# Interface Substitutions in a Nanobody Against a Bacterial Nucleotidyltransferase Domain Protein

The target is a bacterial polymerase beta nucleotidyltransferase domain-containing protein.

Target sequence: MLTATDSAFTASSLREKAQPVIAEATRLLVAEFQPEQVWLFGSYAWGEPTEDSDLDLLVLVRDAEATSIQHVRQARRCLRSIDMAKDVLLQSKASFDRYKDVRASMSHQIAREGVLMYGGE

Starting nanobody (VHH), numbered sequentially along the chain: ELQLVESGGGLVQAGGSLTVSCAASGFDITYSAMHWSRQAPGKERELVATIDFLGRITYADTVKGRFTISRDNAKNTLYLQMNSLKPEDTAMYYCARSWFLNLRNLYWGQGTQVTVSG

Here is the predicted structure of the unmutated complex.
Amino acid sequence: MLTATDSAFTASSLREKAQPVIAEATRLLVAEFQPEQVWLFGSYAWGEPTEDSDLDLLVLVRDAEATSIQHVRQARRCLRSIDMAKDVLLQSKASFDRYKDVRASMSHQIAREGVLMYGGE
Amino acid sequence: ELQLVESGGGLVQAGGSLTVSCAASGFDITYSAMHWSRQAPGKERELVATIDFLGRITYADTVKGRFTISRDNAKNTLYLQMNSLKPEDTAMYYCARSWFLNLRNLYWGQGTQVTVSG
Repeated sequence: MLTATDSAFTASSLREKAQPVIAEATRLLVAEFQPEQVWLFGSYAWGEPTEDSDLDLLVLVRDAEATSIQHVRQARRCLRSIDMAKDVLLQSKASFDRYKDVRASMSHQIAREGVLMYGGE
Repeated sequence: ELQLVESGGGLVQAGGSLTVSCAASGFDITYSAMHWSRQAPGKERELVATIDFLGRITYADTVKGRFTISRDNAKNTLYLQMNSLKPEDTAMYYCARSWFLNLRNLYWGQGTQVTVSG
């Protein structure tokens, strides 16, 4: 009874087990892109991750031109050694800041509920 | 079973030096942000220093230039070296861990007392 697993307990264990992988993914993205910030979002940040959940990472870069489909492919390549399903988004910091006060936007949710992995405000 | 155990506190004269330690178990400090905070009697707990998993360090203005945070990842141990101590530095010193830079949810040790006389 007291040890019956529920979603909150399992999610906490999955976050802790993922911590080294998330840290390594962040280190690789920082080395590759020299971004202004990296954020964790989605189930690992604010939801209840399962064994099938992706790591959702947002890379905020200074140069808006560094967010093309080729840069997304570059991000996925640099994370090829990471043994977890992942979804990596690139956005300029300027664009993120423009939309972070728009209540329906993903940027707003990430700014309020995401976990900052790298960088300062 | 996360555990943070601080040690090395004690009585020291103003102008002196002291190093406090925090032994961590149940997690790898390599991948965490680690913090020192302090609480003087009758005051709120104050963040003193932070080191993140990339080794980036921040200090409170009240200790900058006098205190040094460091860690030994092989020993899973966090340190705070305190120099030029003042009576105002008298406090219970706490080690804390956050999941990356999520300062909304800190795990705390039990603390070690530092008393600066003179």

All structures and binding effects here are computed estimates, untested by experiment.

## CDR2 and the target's C-terminal segment

The first design makes the substitution Asp52Glu in CDR2, where the binder's aspartate has no lasting contact with the target. Once Asp52Glu is made, the binder is predicted to grip the target far more tightly than the starting nanobody does, and this becomes the working design. Glu52 lies against target Tyr118 and hydrogen-bonds to the backbone of Gly119 and Gly120. Binder Arg56 also engages these glycines, and binder Trp99 gains a hydrogen bond to the target's Arg15 backbone, although binder Ser32 loses its bond to target Gln19. The extra methylene probably brings the polar group within reach of the target.

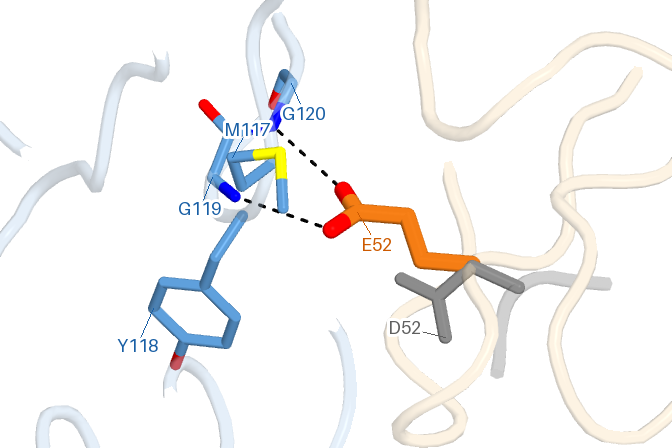
Asp52Glu beside target Met117 to Gly120, with the old side chain gray, the new one orange and target residues blue. Each close-up shows one of several predicted models, with close polar atoms joined by dashes; the discussion ignores those that don't recur across predictions.

Arg56Trp replaces the arginine that now rests on target Gly119 and Gly120 and bonds to the latter's backbone. With the tryptophan in place, the modeled binder engages the target far worse than the working design does. Trp56 touches and hydrogen-bonds to target Tyr118, but binder Glu52 loses its contacts from Tyr118 to Gly120. The rigid indole seems to displace the glutamate, whereas the flexible arginine works alongside it.

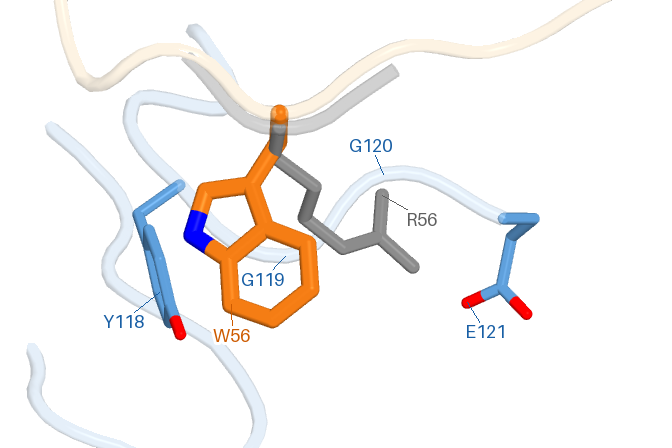
Arg56Trp with target Tyr118, Gly119, Gly120 and Glu121.

## The CDR3 flank

Arg104Met removes a binder arginine that leans on target Glu113 and hydrogen-bonds to the backbone of Arg112, Glu113 and Gly114, at the end of a helix. Should it be adopted, the target is expected to be held more weakly than by the working design. Met104 finds no stable partner. A helix's C-terminal end exposes carbonyl oxygens that suit a positively charged donor, so methionine probably offers length without the necessary chemistry.

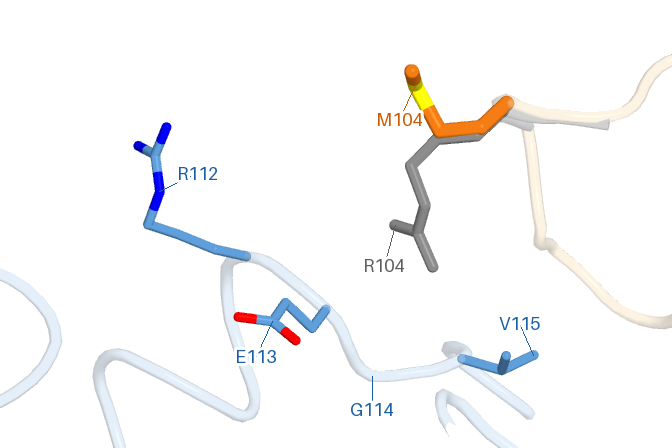
Arg104Met with target Arg112 to Val115.

Arg104Tyr exchanges the same helix-capping arginine for an aromatic residue with a hydroxyl. Introducing it lowers predicted binding relative to the working design. Tyr104 makes no persistent contact, and binder Asn102 loses touch with target Val115. A neutral hydroxyl on a stiff ring apparently cannot stand in for the guanidinium group.

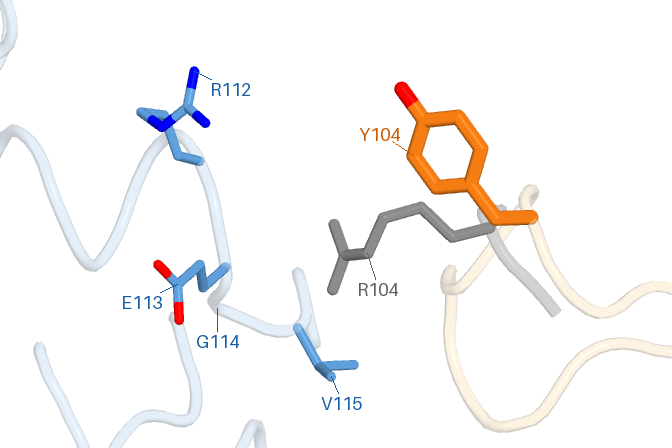
Arg104Tyr with target Arg112 to Val115.

## CDR1 and CDR2 across the strand and helix

Glu52Gln removes the charge from the binder residue that meets target Tyr118 and the backbone of Gly119 and Gly120. The substitution leaves the computed hold on the target about as it was, and the working design keeps glutamate. Gln52 retains only the bond to Gly119, while binder Arg56 loses its bond to target Gly120 and binder Arg104 no longer rests against target Glu113. Since glutamine serves about as well as glutamate and aspartate does not, reach appears to matter more than charge.

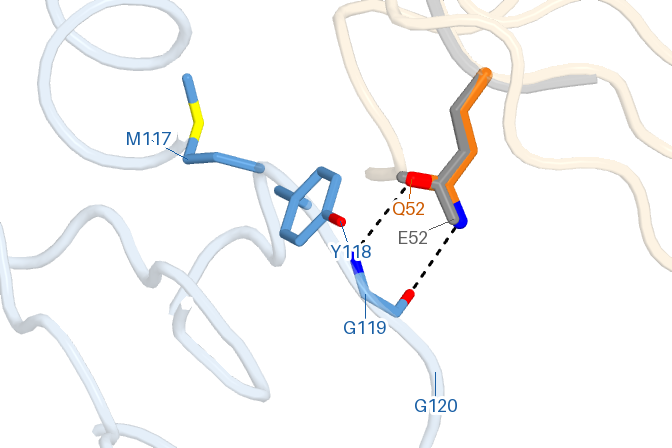
Glu52Gln with target Met117 to Gly120.

Ser32Ile enlarges a CDR1 serine that only grazes target Gln19. Bearing this substitution, the binder is predicted to bind much less strongly than the working design. Ile32 does press against Gln19, but binder Tyr31 loses its packing there, and binder Arg104 loses its contacts with target Glu113. The branched side chain may crowd its neighbor and shift how the nanobody sits.

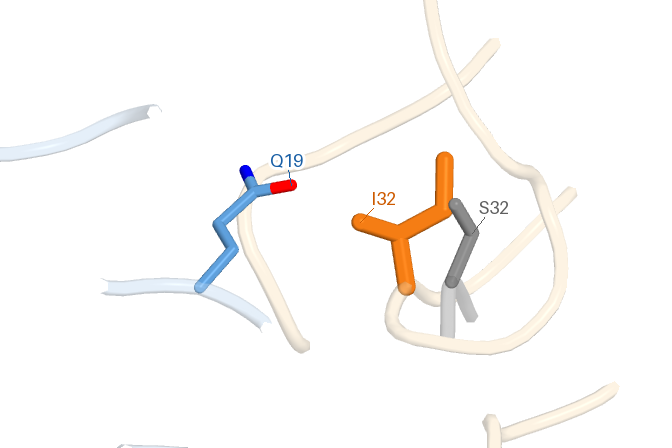
Ser32Ile with target Gln19.

Phe53Trp expands a CDR2 ring that lies on Ala23 and Thr26 of a target helix. Once it is made, the modeled grip is looser than that of the working design. Trp53 keeps both contacts, reaches target Met117 and bonds to its backbone, yet binder Glu52 is separated from target Tyr118, Gly119 and Gly120. As at position 56, the indole's new contacts probably fail to repay the disruption of the glutamate.

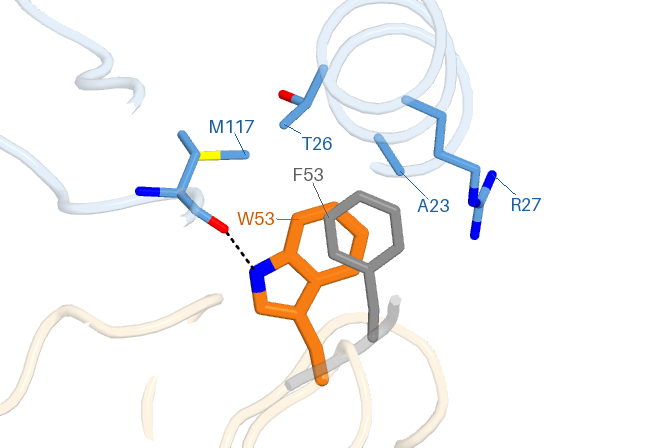
Phe53Trp with target Ala23, Thr26, Arg27 and Met117.

## Polar and hydrophobic contacts of CDR3

Arg104Asn puts a short amide in place of the arginine that bonds to the target backbone from Arg112 to Gly114. With asparagine in place, the target is predicted to be engaged less well than by the working design. Asn104 settles on no target residue. Taken with methionine and tyrosine, this suggests that the site needs length together with a charged hydrogen-bond donor.

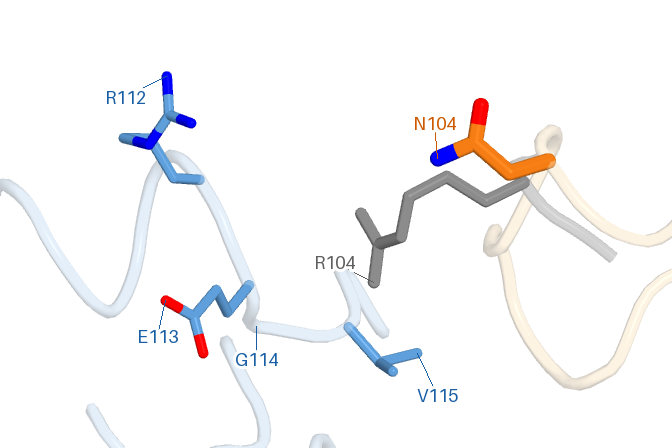
Arg104Asn with target Arg112 to Val115.

Trp99Tyr shrinks a binder aromatic that contacts target Arg15, Gln19, Ile22, Leu40 and Val115 and bonds to the Arg15 backbone. Should tyrosine be adopted, the expected hold is weaker than the working design's. Tyr99 preserves the hydrogen bond and the contacts with Arg15 and Gln19 but misses Ile22, Leu40 and Val115, and binder Glu52 slips off target Tyr118. The larger indole is probably needed to cover this hydrophobic patch.

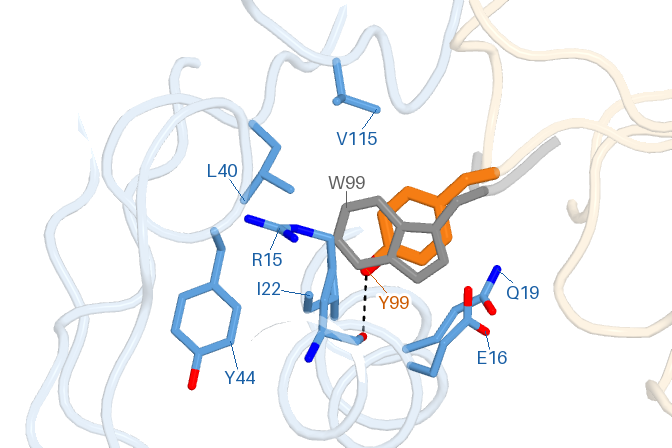
Trp99Tyr among target Arg15, Gln19, Ile22, Leu40 and Val115.

## Positions 53, 32 and 52 in the neighboring loops

Phe53Val replaces the binder ring on target Ala23 and Thr26 with a small branched side chain. The substitution leaves the predicted hold tighter than the working design's and is carried forward alongside Asp52Glu. Val53 merely brushes Ala23, while binder Leu54 now reaches Thr26. Given the loss with tryptophan, less bulk here plausibly lets CDR2 settle more comfortably against the helix.

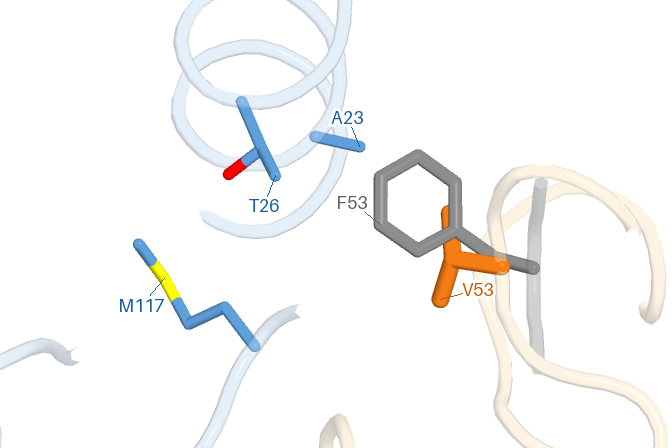
Phe53Val with target Ala23, Thr26 and Met117.

Ser32Arg places a long, charged side chain where the binder's serine makes only glancing contact with target Gln19. Bearing it, the binder is computed to bind far less strongly than the working design. The nanobody adopts a different orientation, in which Arg32 bonds to the backbone of target Arg80 and Ser81, touches Ser81 and forms a salt bridge with Asp83. These contacts lie outside the original site. Both substitutions at position 32 suggest that the original arrangement has little room there.

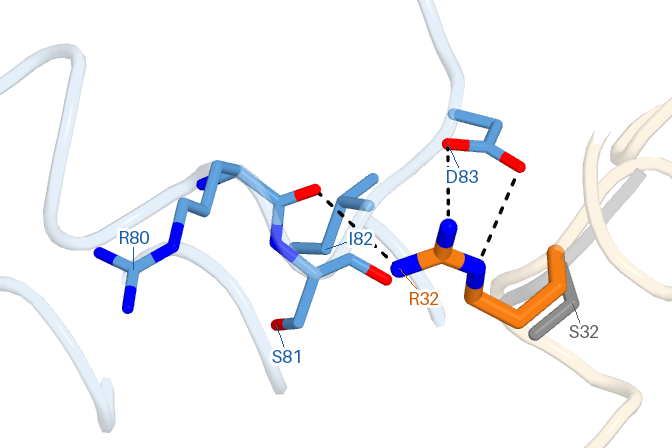
Ser32Arg with target Arg80 to Asp83, the previous binder superimposed on the new pose.

Glu52Phe substitutes a nonpolar ring for the glutamate that contacts target Tyr118, Gly119 and Gly120. Once it is made, the binder is expected to grip far more loosely than the working design does. The complex cannot be modeled reliably, so no new contacts can be assigned. Phenylalanine lacks the side-chain hydrogen bonding that glutamate and glutamine offer, which may account for the loss.

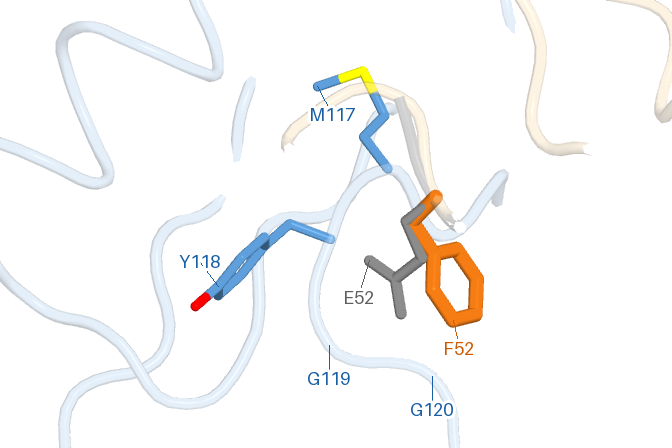
Glu52Phe with target Met117 to Gly120, the variant superimposed on the earlier design's pose.

## The helix face around target Gln19

Arg97His alters a CDR3 arginine that forms a salt bridge with target Glu16 and a hydrogen bond with Gln19. Introducing histidine sharply lowers predicted binding compared with the working design. The binder's placement becomes uncertain. Histidine is shorter and mostly uncharged at neutral pH, so it probably cannot sustain the salt bridge.

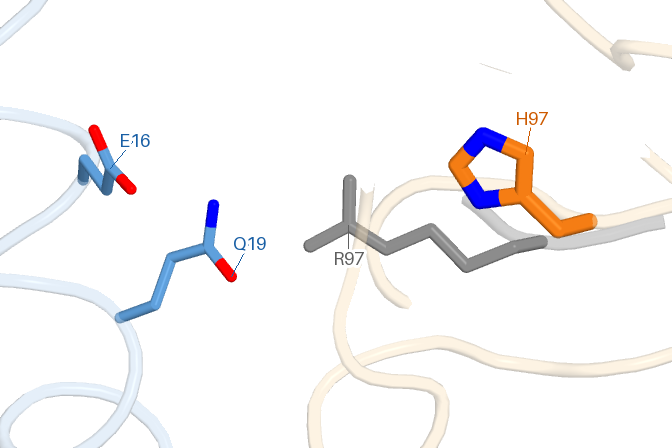
Arg97His with target Glu16 and Gln19.

Tyr31Leu changes a CDR1 residue that lies against target Gln19 and Pro20 and bonds to Gln19 through its own backbone. The substitution leaves the modeled hold tighter than before and joins the working design. Leu31 keeps the backbone hydrogen bond and gives up the packing. The contacts do not explain the gain, although they suggest that the ring is dispensable.

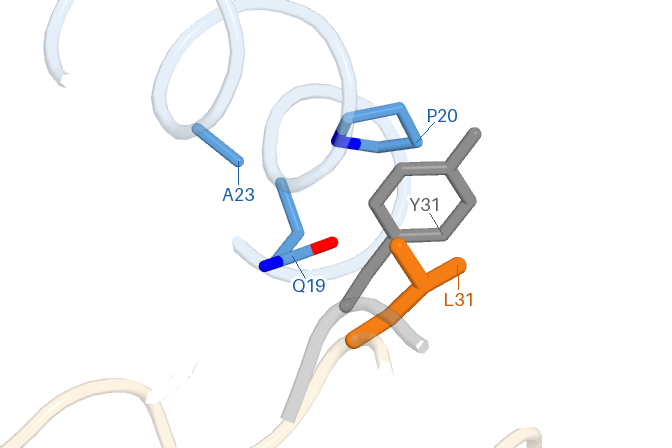
Tyr31Leu with target Gln19, Pro20 and Ala23.

## The strand at target Leu116

Leu101Tyr replaces a CDR3 leucine that nestles against target Leu116 and pairs with it through a main-chain hydrogen bond. With tyrosine in place, predicted engagement is far worse than for the working design. No trustworthy arrangement of the complex emerges. The longer, flat side chain may not fit while the two backbones remain paired.

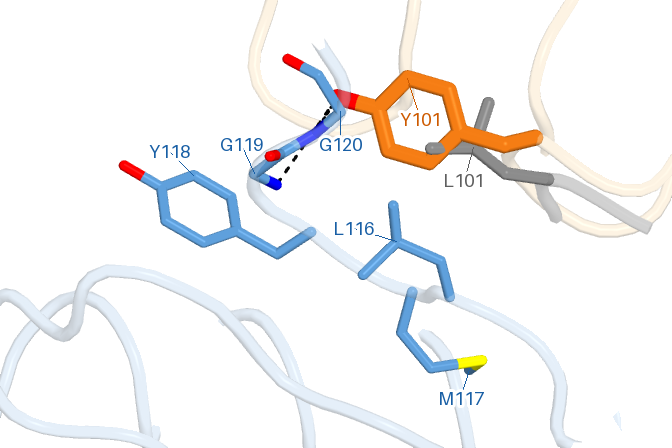
Leu101Tyr with target Leu116 to Gly120.

Leu101Phe puts a ring without a hydroxyl in place of the same leucine, the partner of target Leu116. Should it be adopted, the target is expected to be held far more weakly than by the working design. Again the model is too uncertain to define contacts. Because both aromatics fare poorly, the ring's size and shape are a likelier cause than tyrosine's hydroxyl.

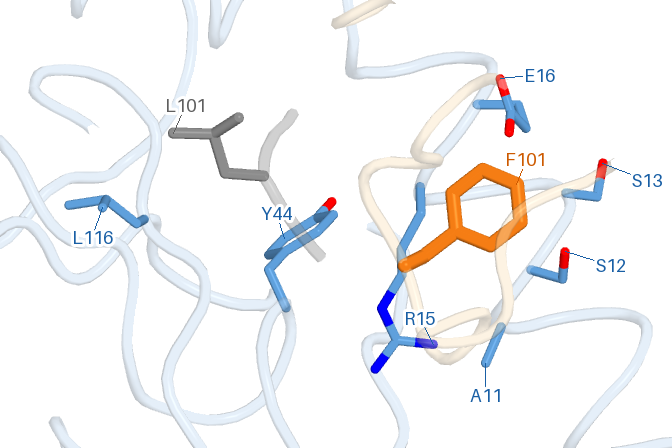
Leu101Phe with target residues including Arg15, Glu16, Tyr44 and Leu116, the variant superimposed on the earlier design's pose.

## The interface as a whole

The best design overall is Asp52Glu + Phe53Val + Tyr31Leu. It is predicted to bind far better than the starting nanobody, and its interface is modeled with confidence.

Final sequence: ELQLVESGGGLVQAGGSLTVSCAASGFDITLSAMHWSRQAPGKERELVATIEVLGRITYADTVKGRFTISRDNAKNTLYLQMNSLKPEDTAMYYCARSWFLNLRNLYWGQGTQVTVSG

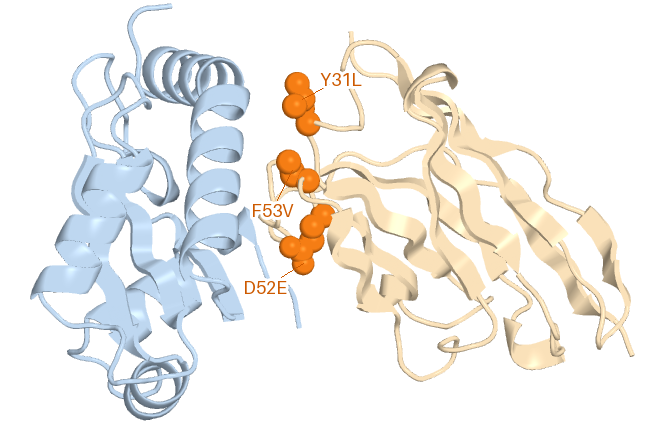
The whole final complex, with the target pale blue, the binder pale orange and side chains that differ from the start as orange spheres.

The predictions favor a binder whose CDR3 bridges the target's helix around Gln19 and its strand around Leu116. They favor tryptophan at binder position 99 for the hydrophobic patch, leucine at 101 beside the backbone pairing, and arginines at 97 and 104 for target Glu16 and the backbone of Arg112 to Gly114, respectively. Binder Phe100 and Leu54 add hydrophobic contacts, although neither is varied here.

In CDR2, the models prefer a polar side chain with sufficient reach at 52, either glutamate or glutamine, supported by arginine at 56 and a compact valine at 53. In CDR1 they prefer leucine to tyrosine at 31 and a small serine at 32. They argue against bulk at 32, aromatic rings at 52 or 101, tryptophan at 53 or 56, a smaller ring at 99, and the loss of either CDR3 arginine. Added contacts bring no predicted benefit in these designs when they displace the interactions of neighboring residues.